# Designing a minibinder against a Fusarium response regulatory domain

This site asks a binder to cover exposed hydrophobic side chains while accommodating the positive charges around them. It belongs to a response regulatory domain-containing protein from Fusarium, and the binder is a helical miniprotein of 63 residues.

Target sequence: MSGTDNKVSDVSTQTVPSSRGLEEANSWAEDAEYLLVDDNKVNMKLMKHHFDKLGLKYNIAWNGQEVVDMYKAHPEQCKMILLDISMPVMGGMQASLLIRQHESENNLQPAIIVGLVAGDIATENRRMVDEFGMNTTFKKPIRLEGLRELVDNWPV

Starting binder: MSKIEKIVKVLKEFLEEAKNLSPEKQKKAREFSRKVLFIALNDDDDDDFTVEDLQKAFIDYIQ

A model of the two together, with the target as the first chain:
Amino acid sequence: MSGTDNKVSDVSTQTVPSSRGLEEANSWAEDAEYLLVDDNKVNMKLMKHHFDKLGLKYNIAWNGQEVVDMYKAHPEQCKMILLDISMPVMGGMQASLLIRQHESENNLQPAIIVGLVAGDIATENRRMVDEFGMNTTFKKPIRLEGLRELVDNWPV
Amino acid sequence: MSKIEKIVKVLKEFLEEAKNLSPEKQKKAREFSRKVLFIALNDDDDDDFTVEDLQKAFIDYIQ
Repeated sequence: MSGTDNKVSDVSTQTVPSSRGLEEANSWAEDAEYLLVDDNKVNMKLMKHHFDKLGLKYNIAWNGQEVVDMYKAHPEQCKMILLDISMPVMGGMQASLLIRQHESENNLQPAIIVGLVAGDIATENRRMVDEFGMNTTFKKPIRLEGLRELVDNWPV
Repeated sequence: MSKIEKIVKVLKEFLEEAKNLSPEKQKKAREFSRKVLFIALNDDDDDDFTVEDLQKAFIDYIQ
């Protein structure tokens, strides 16, 4: 009964689009449903700490290109994406648009994209939702109680 | 200078600068310092935080 075989949904030979995610302490978790995205190591460790406290499984990405690549390769492991919008190179806004385009072209169930913003949350929330395809925004850093609320309001 | 000593030095500078901010932001600065030190002392990773990483994260945290 408890010896359930996970091979049916396992893409064990999957190609992770970025070696950076694999290099970071084998952070690739096949049972994960969350993707944490921030280019800042301190912010990432703070966010990981909160996810670990709640027992939530996640993978990490360090920039917008990695987010898009990982989503295209493994959308079922990226059901909610916590996406820092201020990243250099490819920011969260561009990454969100590319993810939405990919979903439309492939008829995928849309991911829950949560934009992590600094500063004035009210103004940024309207733009991120209305213009960039995000579901909602949270002020970074997300606090433990905020993360609990997010998970309750947006079940994966 | 050890990794922890470097982090403590930077965090002390943040707390000194925070004295010019609102009481709420000063509280957030102390919270940030405690959380970062906790992670640094208990993290098995050999990653070093740069001053720039710490500074950006601090500004994000106290907003």

A target helix presents V42 and L46 among K41, N43, K45, K48 and H49, and a nearby stretch adds K139, K140, P141 and R143. Every structure here, and every gain, loss or tie, is computed rather than measured. Each variant is made from the reference, the best design so far.

## 1. L54Y and A57R

Binder L54 and A57, in helix 3, both rest against target V42. The predicted verdict is greatly reduced binding. The variant cannot be placed reliably on the target, so its contacts are unknown. Two much larger side chains may simply not fit around the valine.

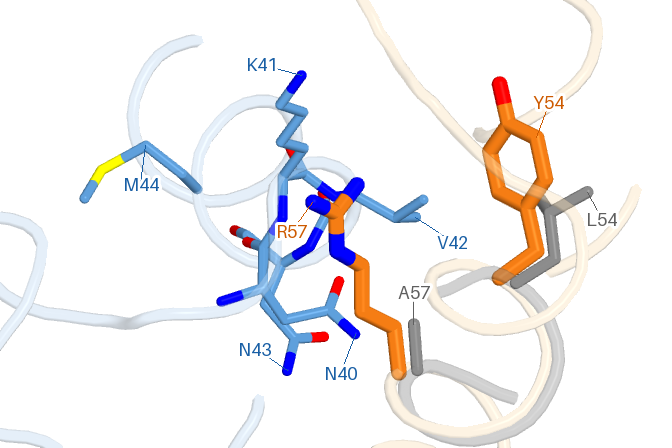
L54Y and A57R, overlaid on the earlier pose near target V42, with old side chains gray, new ones orange and target residues blue. The close-ups each come from a single predicted structure, whose polar contacts are dashed; only those that persist from model to model count as bonds in the text.

## 2. D47E and D60N

Binder loop residue D47 grazes target K41, while D60 in helix 3 hydrogen-bonds to target N43 and pairs with K140. After these substitutions, the binder is predicted to bind more loosely. E47 gains a salt bridge to K41, but N60 keeps only packing against K140, perhaps an unfavorable exchange.

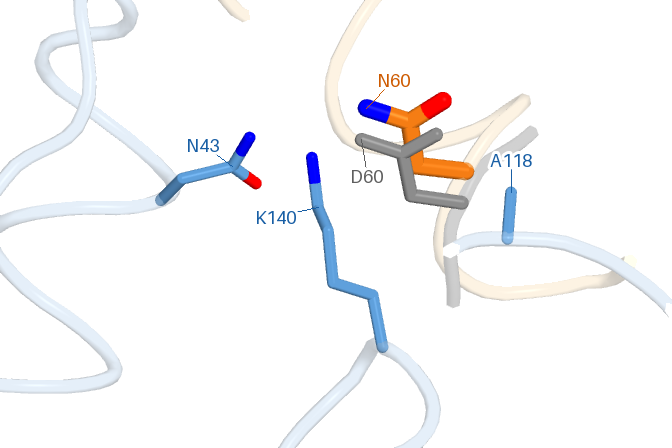
D60N beside target N43, A118 and K140.

## 3. D60L and Q63N

Binder D60 engages target N43 and K140, and terminal Q63 makes a backbone hydrogen bond to target K139. Compared with the reference, this pair is predicted to preserve affinity. L60 lies against target A118 and K140, while N63 only brushes K139. New packing may offset the lost polar bonds. The starting design remains the reference.

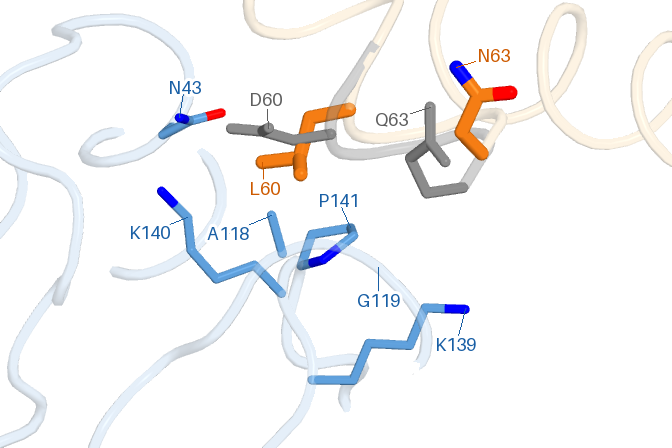
D60L and Q63N near target A118, K139 and K140.

## 4. D43G and D48R

In the binder's acidic loop, D43 forms a salt bridge with target K45 and D48 skims target K41. The computed verdict is weaker binding. G43 loses its contact and R48 gains none, although binder D47 now pairs with K45. A less negative loop plausibly suits these lysines less well.

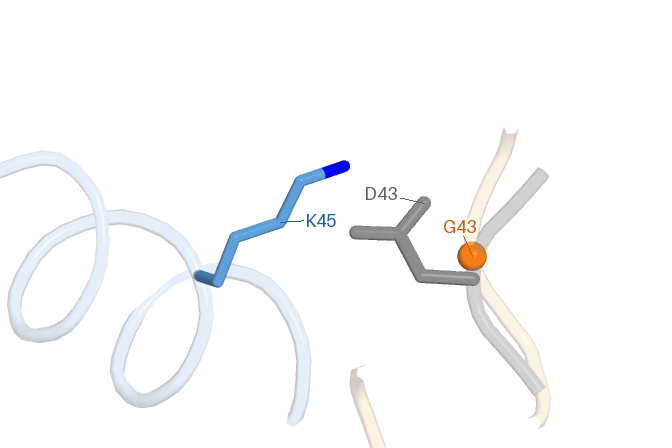
D43G beside target K45.

## 5. F32D and F49L

Binder F32, in helix 2, covers target V42 and L46, and loop residue F49 meets target K41, V42 and K45. With both replaced, binding is expected to loosen. D32 pairs with target R143 instead, and L49 loses V42. Binder V36 picks up that valine, but probably cannot replace the lost hydrophobic cover.

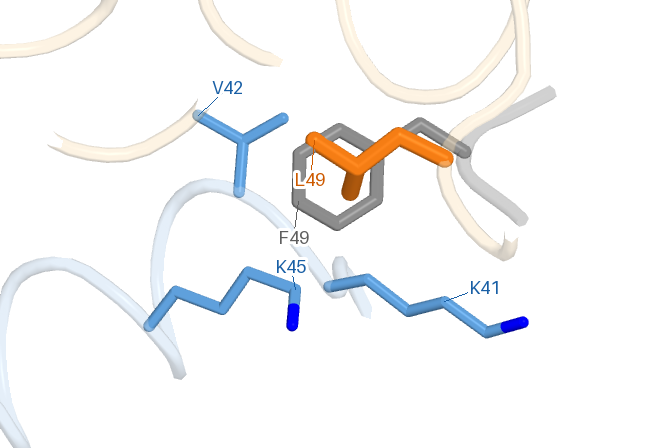
F49L against target K41, V42 and K45.

## 6. K28R and K35L

In binder helix 2, K28 has no stable partner and K35 leans on target L46. These substitutions are predicted to enhance affinity, and the variant becomes the reference. L35 keeps the L46 contact, and binder D48 gains a backbone hydrogen bond to target K41. R28 sits near the like charges of target K139 and R143, so the leucine pairing seems the likelier benefit, though neither substitution is tested alone.

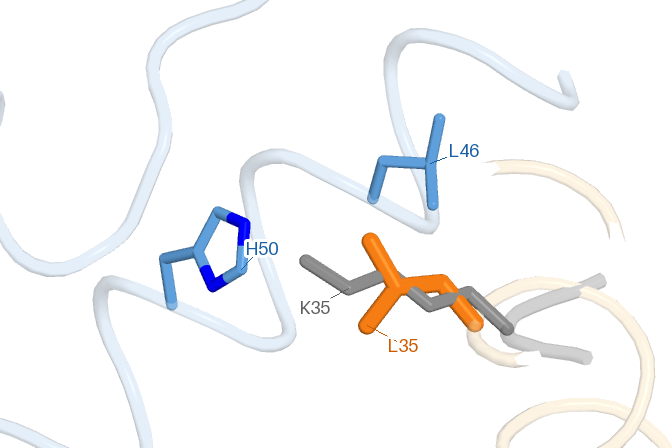
K35L near target L46 and H50.

## 7. D53S and K56M

In binder helix 3, D53 makes a backbone hydrogen bond to target N40, which K56 scarcely reaches. The modelled verdict is unchanged binding, so the reference stands. S53 keeps the bond, as a backbone interaction allows, and M56 stays peripheral.

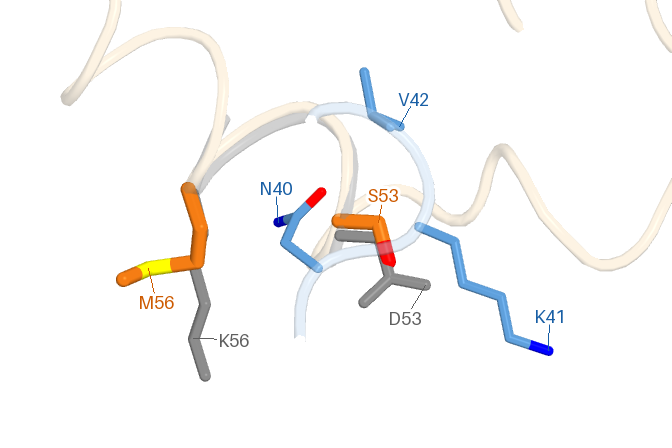
D53S and K56M around target N40, K41 and V42.

## 8. L35I and I39S

Binder L35 contacts target L46, and I39, a turn along, spans target K45, L46 and H49. After this pair, the predicted grip is looser. I35 reaches L46 and H49, but S39 retains only K45. Serine is probably too small and polar for this patch, although the branching of I35 could also matter.

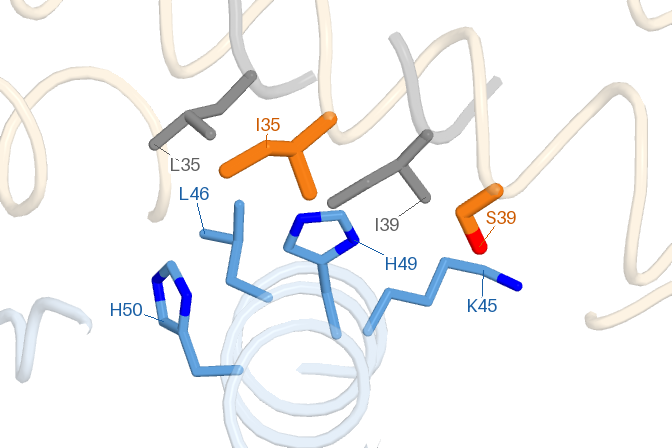
L35I and I39S facing target K45, L46 and H49.

## 9. E31I and L35F

Binder E31, in helix 2, forms a salt bridge with target R143, while L35 sits on target L46. Relative to the reference, the variant is predicted to reduce affinity. I31 makes no lasting contact. F35 spreads over target L46, H49 and H50, while binder F32 loses L46. Either the missing bridge or competition between the rings could be responsible.

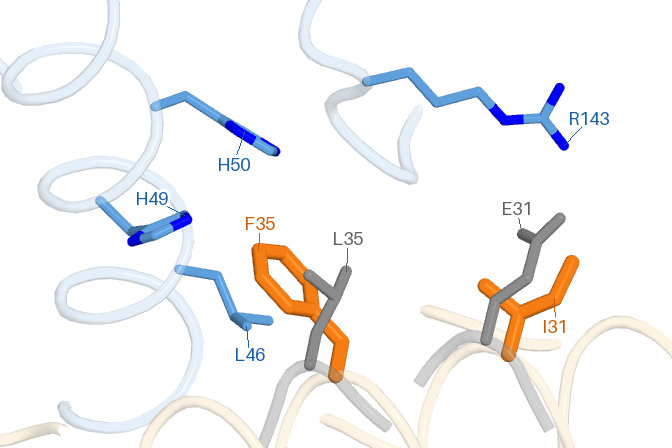
E31I and L35F with target L46, H49, H50 and R143.

## 10. F38N and L54I

Binder F38, in helix 2, lies against target H49, and L54 against target V42. The computed verdict is much weaker binding. Both new side chains hardly reach those partners, and binder F32 loses target L46. Packing seems to loosen across both helices, but the two effects cannot be separated.

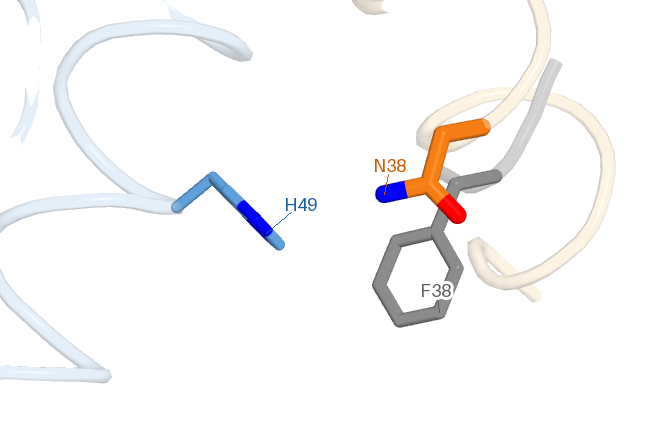
F38N beside target H49.

## 11. R28D and V36W

Binder R28 lies near target K139 and R143, and V36 in helix 2 grazes target V42 and L46. After these substitutions, binding is expected to stay much as before, and neither is kept. D28 pairs with R143, and W36 covers target V42, K45 and L46. However, binder F32, I39 and F49 each lose packing, so tryptophan may largely displace its neighbors.

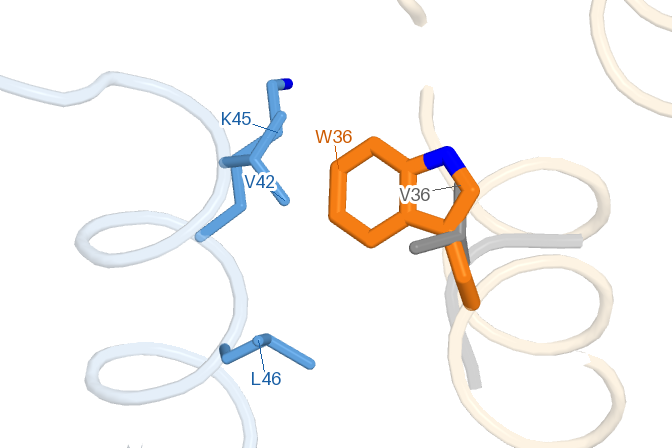
V36W against target V42, K45 and L46.

## 12. A57S and D60Q

Binder A57 touches target V42, and D60 packs and pairs with target K140. Together the substitutions are predicted to enhance affinity, giving a new reference. S57 keeps V42, both new residues hydrogen-bond to target N43, and Q60 fits against target A118, K140 and P141. These gains may jointly outweigh the lost salt bridge.

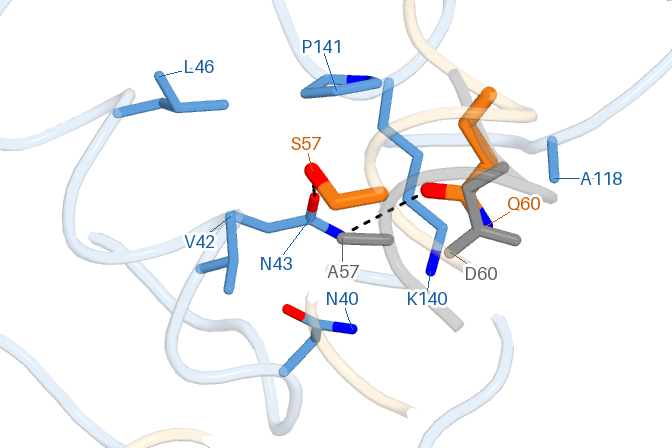
A57S and D60Q among target V42, N43, A118, K140 and P141.

## 13. D48P and D53Q

Binder D48 only skims target K41, while D53 meets target N40 through packing and a backbone hydrogen bond. The predicted verdict is unchanged binding, and the reference stays. P48 and Q53 reproduce those contacts. Binder D45 and D47 gain salt bridges to K41, perhaps too exposed to water to add much.

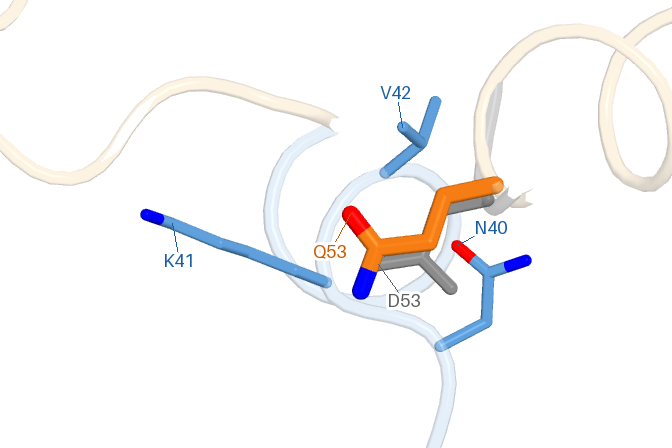
D53Q beside target N40, K41 and V42.

## 14. D48P and Q63N

Binder D48 is again at the edge of target K41, and Q63 has its backbone bond to target K139. After this pair, the modelled binder holds about as before, and neither substitution is retained. N63 preserves the bond. P48 loses contact while binder D47 pairs with K41, suggesting an adaptable loop.

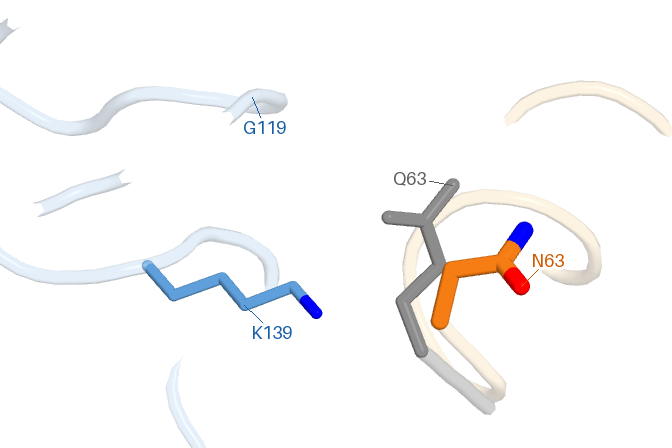
Q63N near target G119 and K139.

## 15. R28H and F49L

Binder R28 faces target K139 and R143, and F49 covers target K41, V42 and K45. The variant is predicted to preserve affinity, leaving the reference in place. H28 packs against R143 and hydrogen-bonds to it, and L49 keeps the phenylalanine's partners. This points toward F32D as the problem in variant 5, although the backgrounds differ.

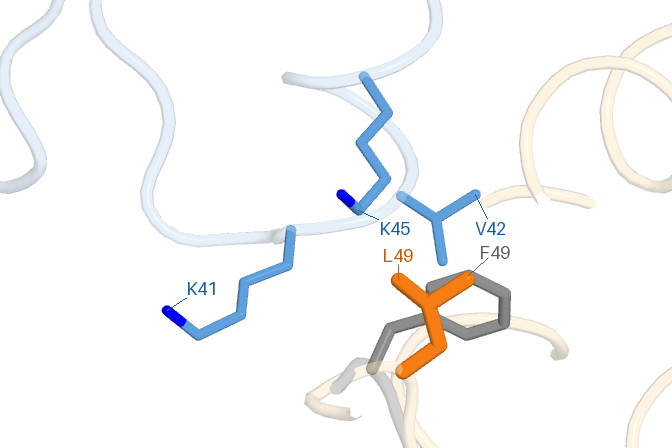
F49L with target K41, V42 and K45.

## 16. L54M and Q60D

Binder L54 rests on target V42, while Q60 engages target N43, A118, K140 and P141. The computed verdict is similar binding, so the reference holds. M54 still covers V42. D60 gives up N43 and A118 but keeps P141 and restores the K140 salt bridge, apparently a comparable arrangement.

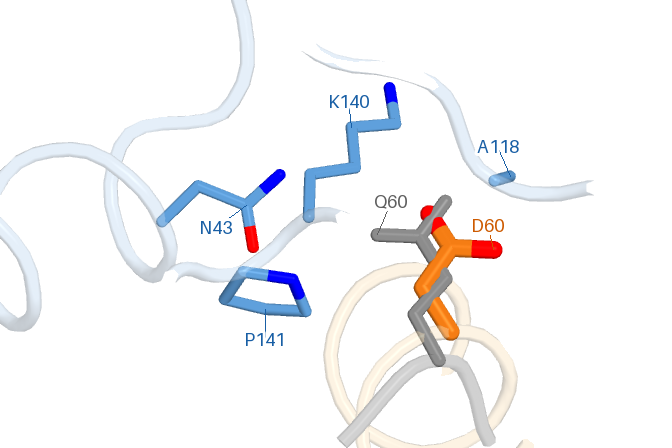
Q60D among target N43, A118, K140 and P141.

## What this target wants

The best design overall is variant 12, which carries K28R, K35L, A57S and D60Q. It has a confidently modelled interface and is predicted to bind far better than the start.

Final binder: MSKIEKIVKVLKEFLEEAKNLSPEKQKRAREFSRLVLFIALNDDDDDDFTVEDLQKSFIQYIQ

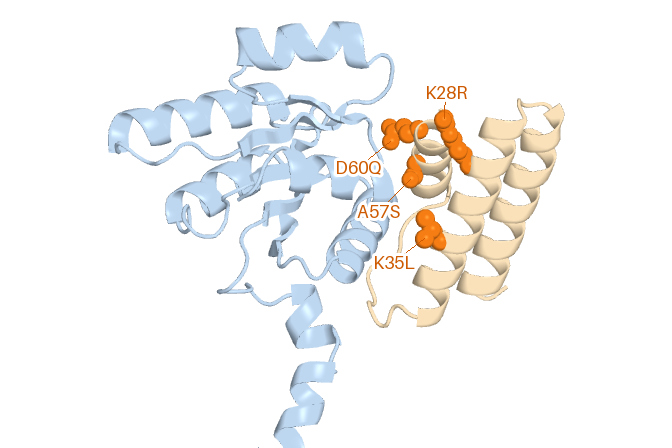
The final complex, with the target pale blue, the binder pale orange and side chains that differ from the start as orange spheres.

The predictions favor a fitted hydrophobic surface over target V42, L46 and H49, supplied by binder F32, L35, F38, I39, F49 and L54. Leucine at 49 and methionine at 54 appear acceptable. Alongside, they favor an acidic binder loop, with D43 and D45 pairing with target K45 and K48 in the final model.

In binder helix 3, the favored combination is a small serine at 57 and glutamine at 60, both bonding to target N43, though aspartate at 60 remains competitive. Binder Y61 covers target P141 and R143. Binder positions 53 and 63 make backbone bonds and tolerate other polar side chains.

The predictions argue against small polar replacements for binder F32, F38 or I39, bulky residues at 54 and 57 together, and a less acidic loop. Extra peripheral salt bridges bring no consistent gain. Because substitutions come in pairs, each single-position preference remains an inference.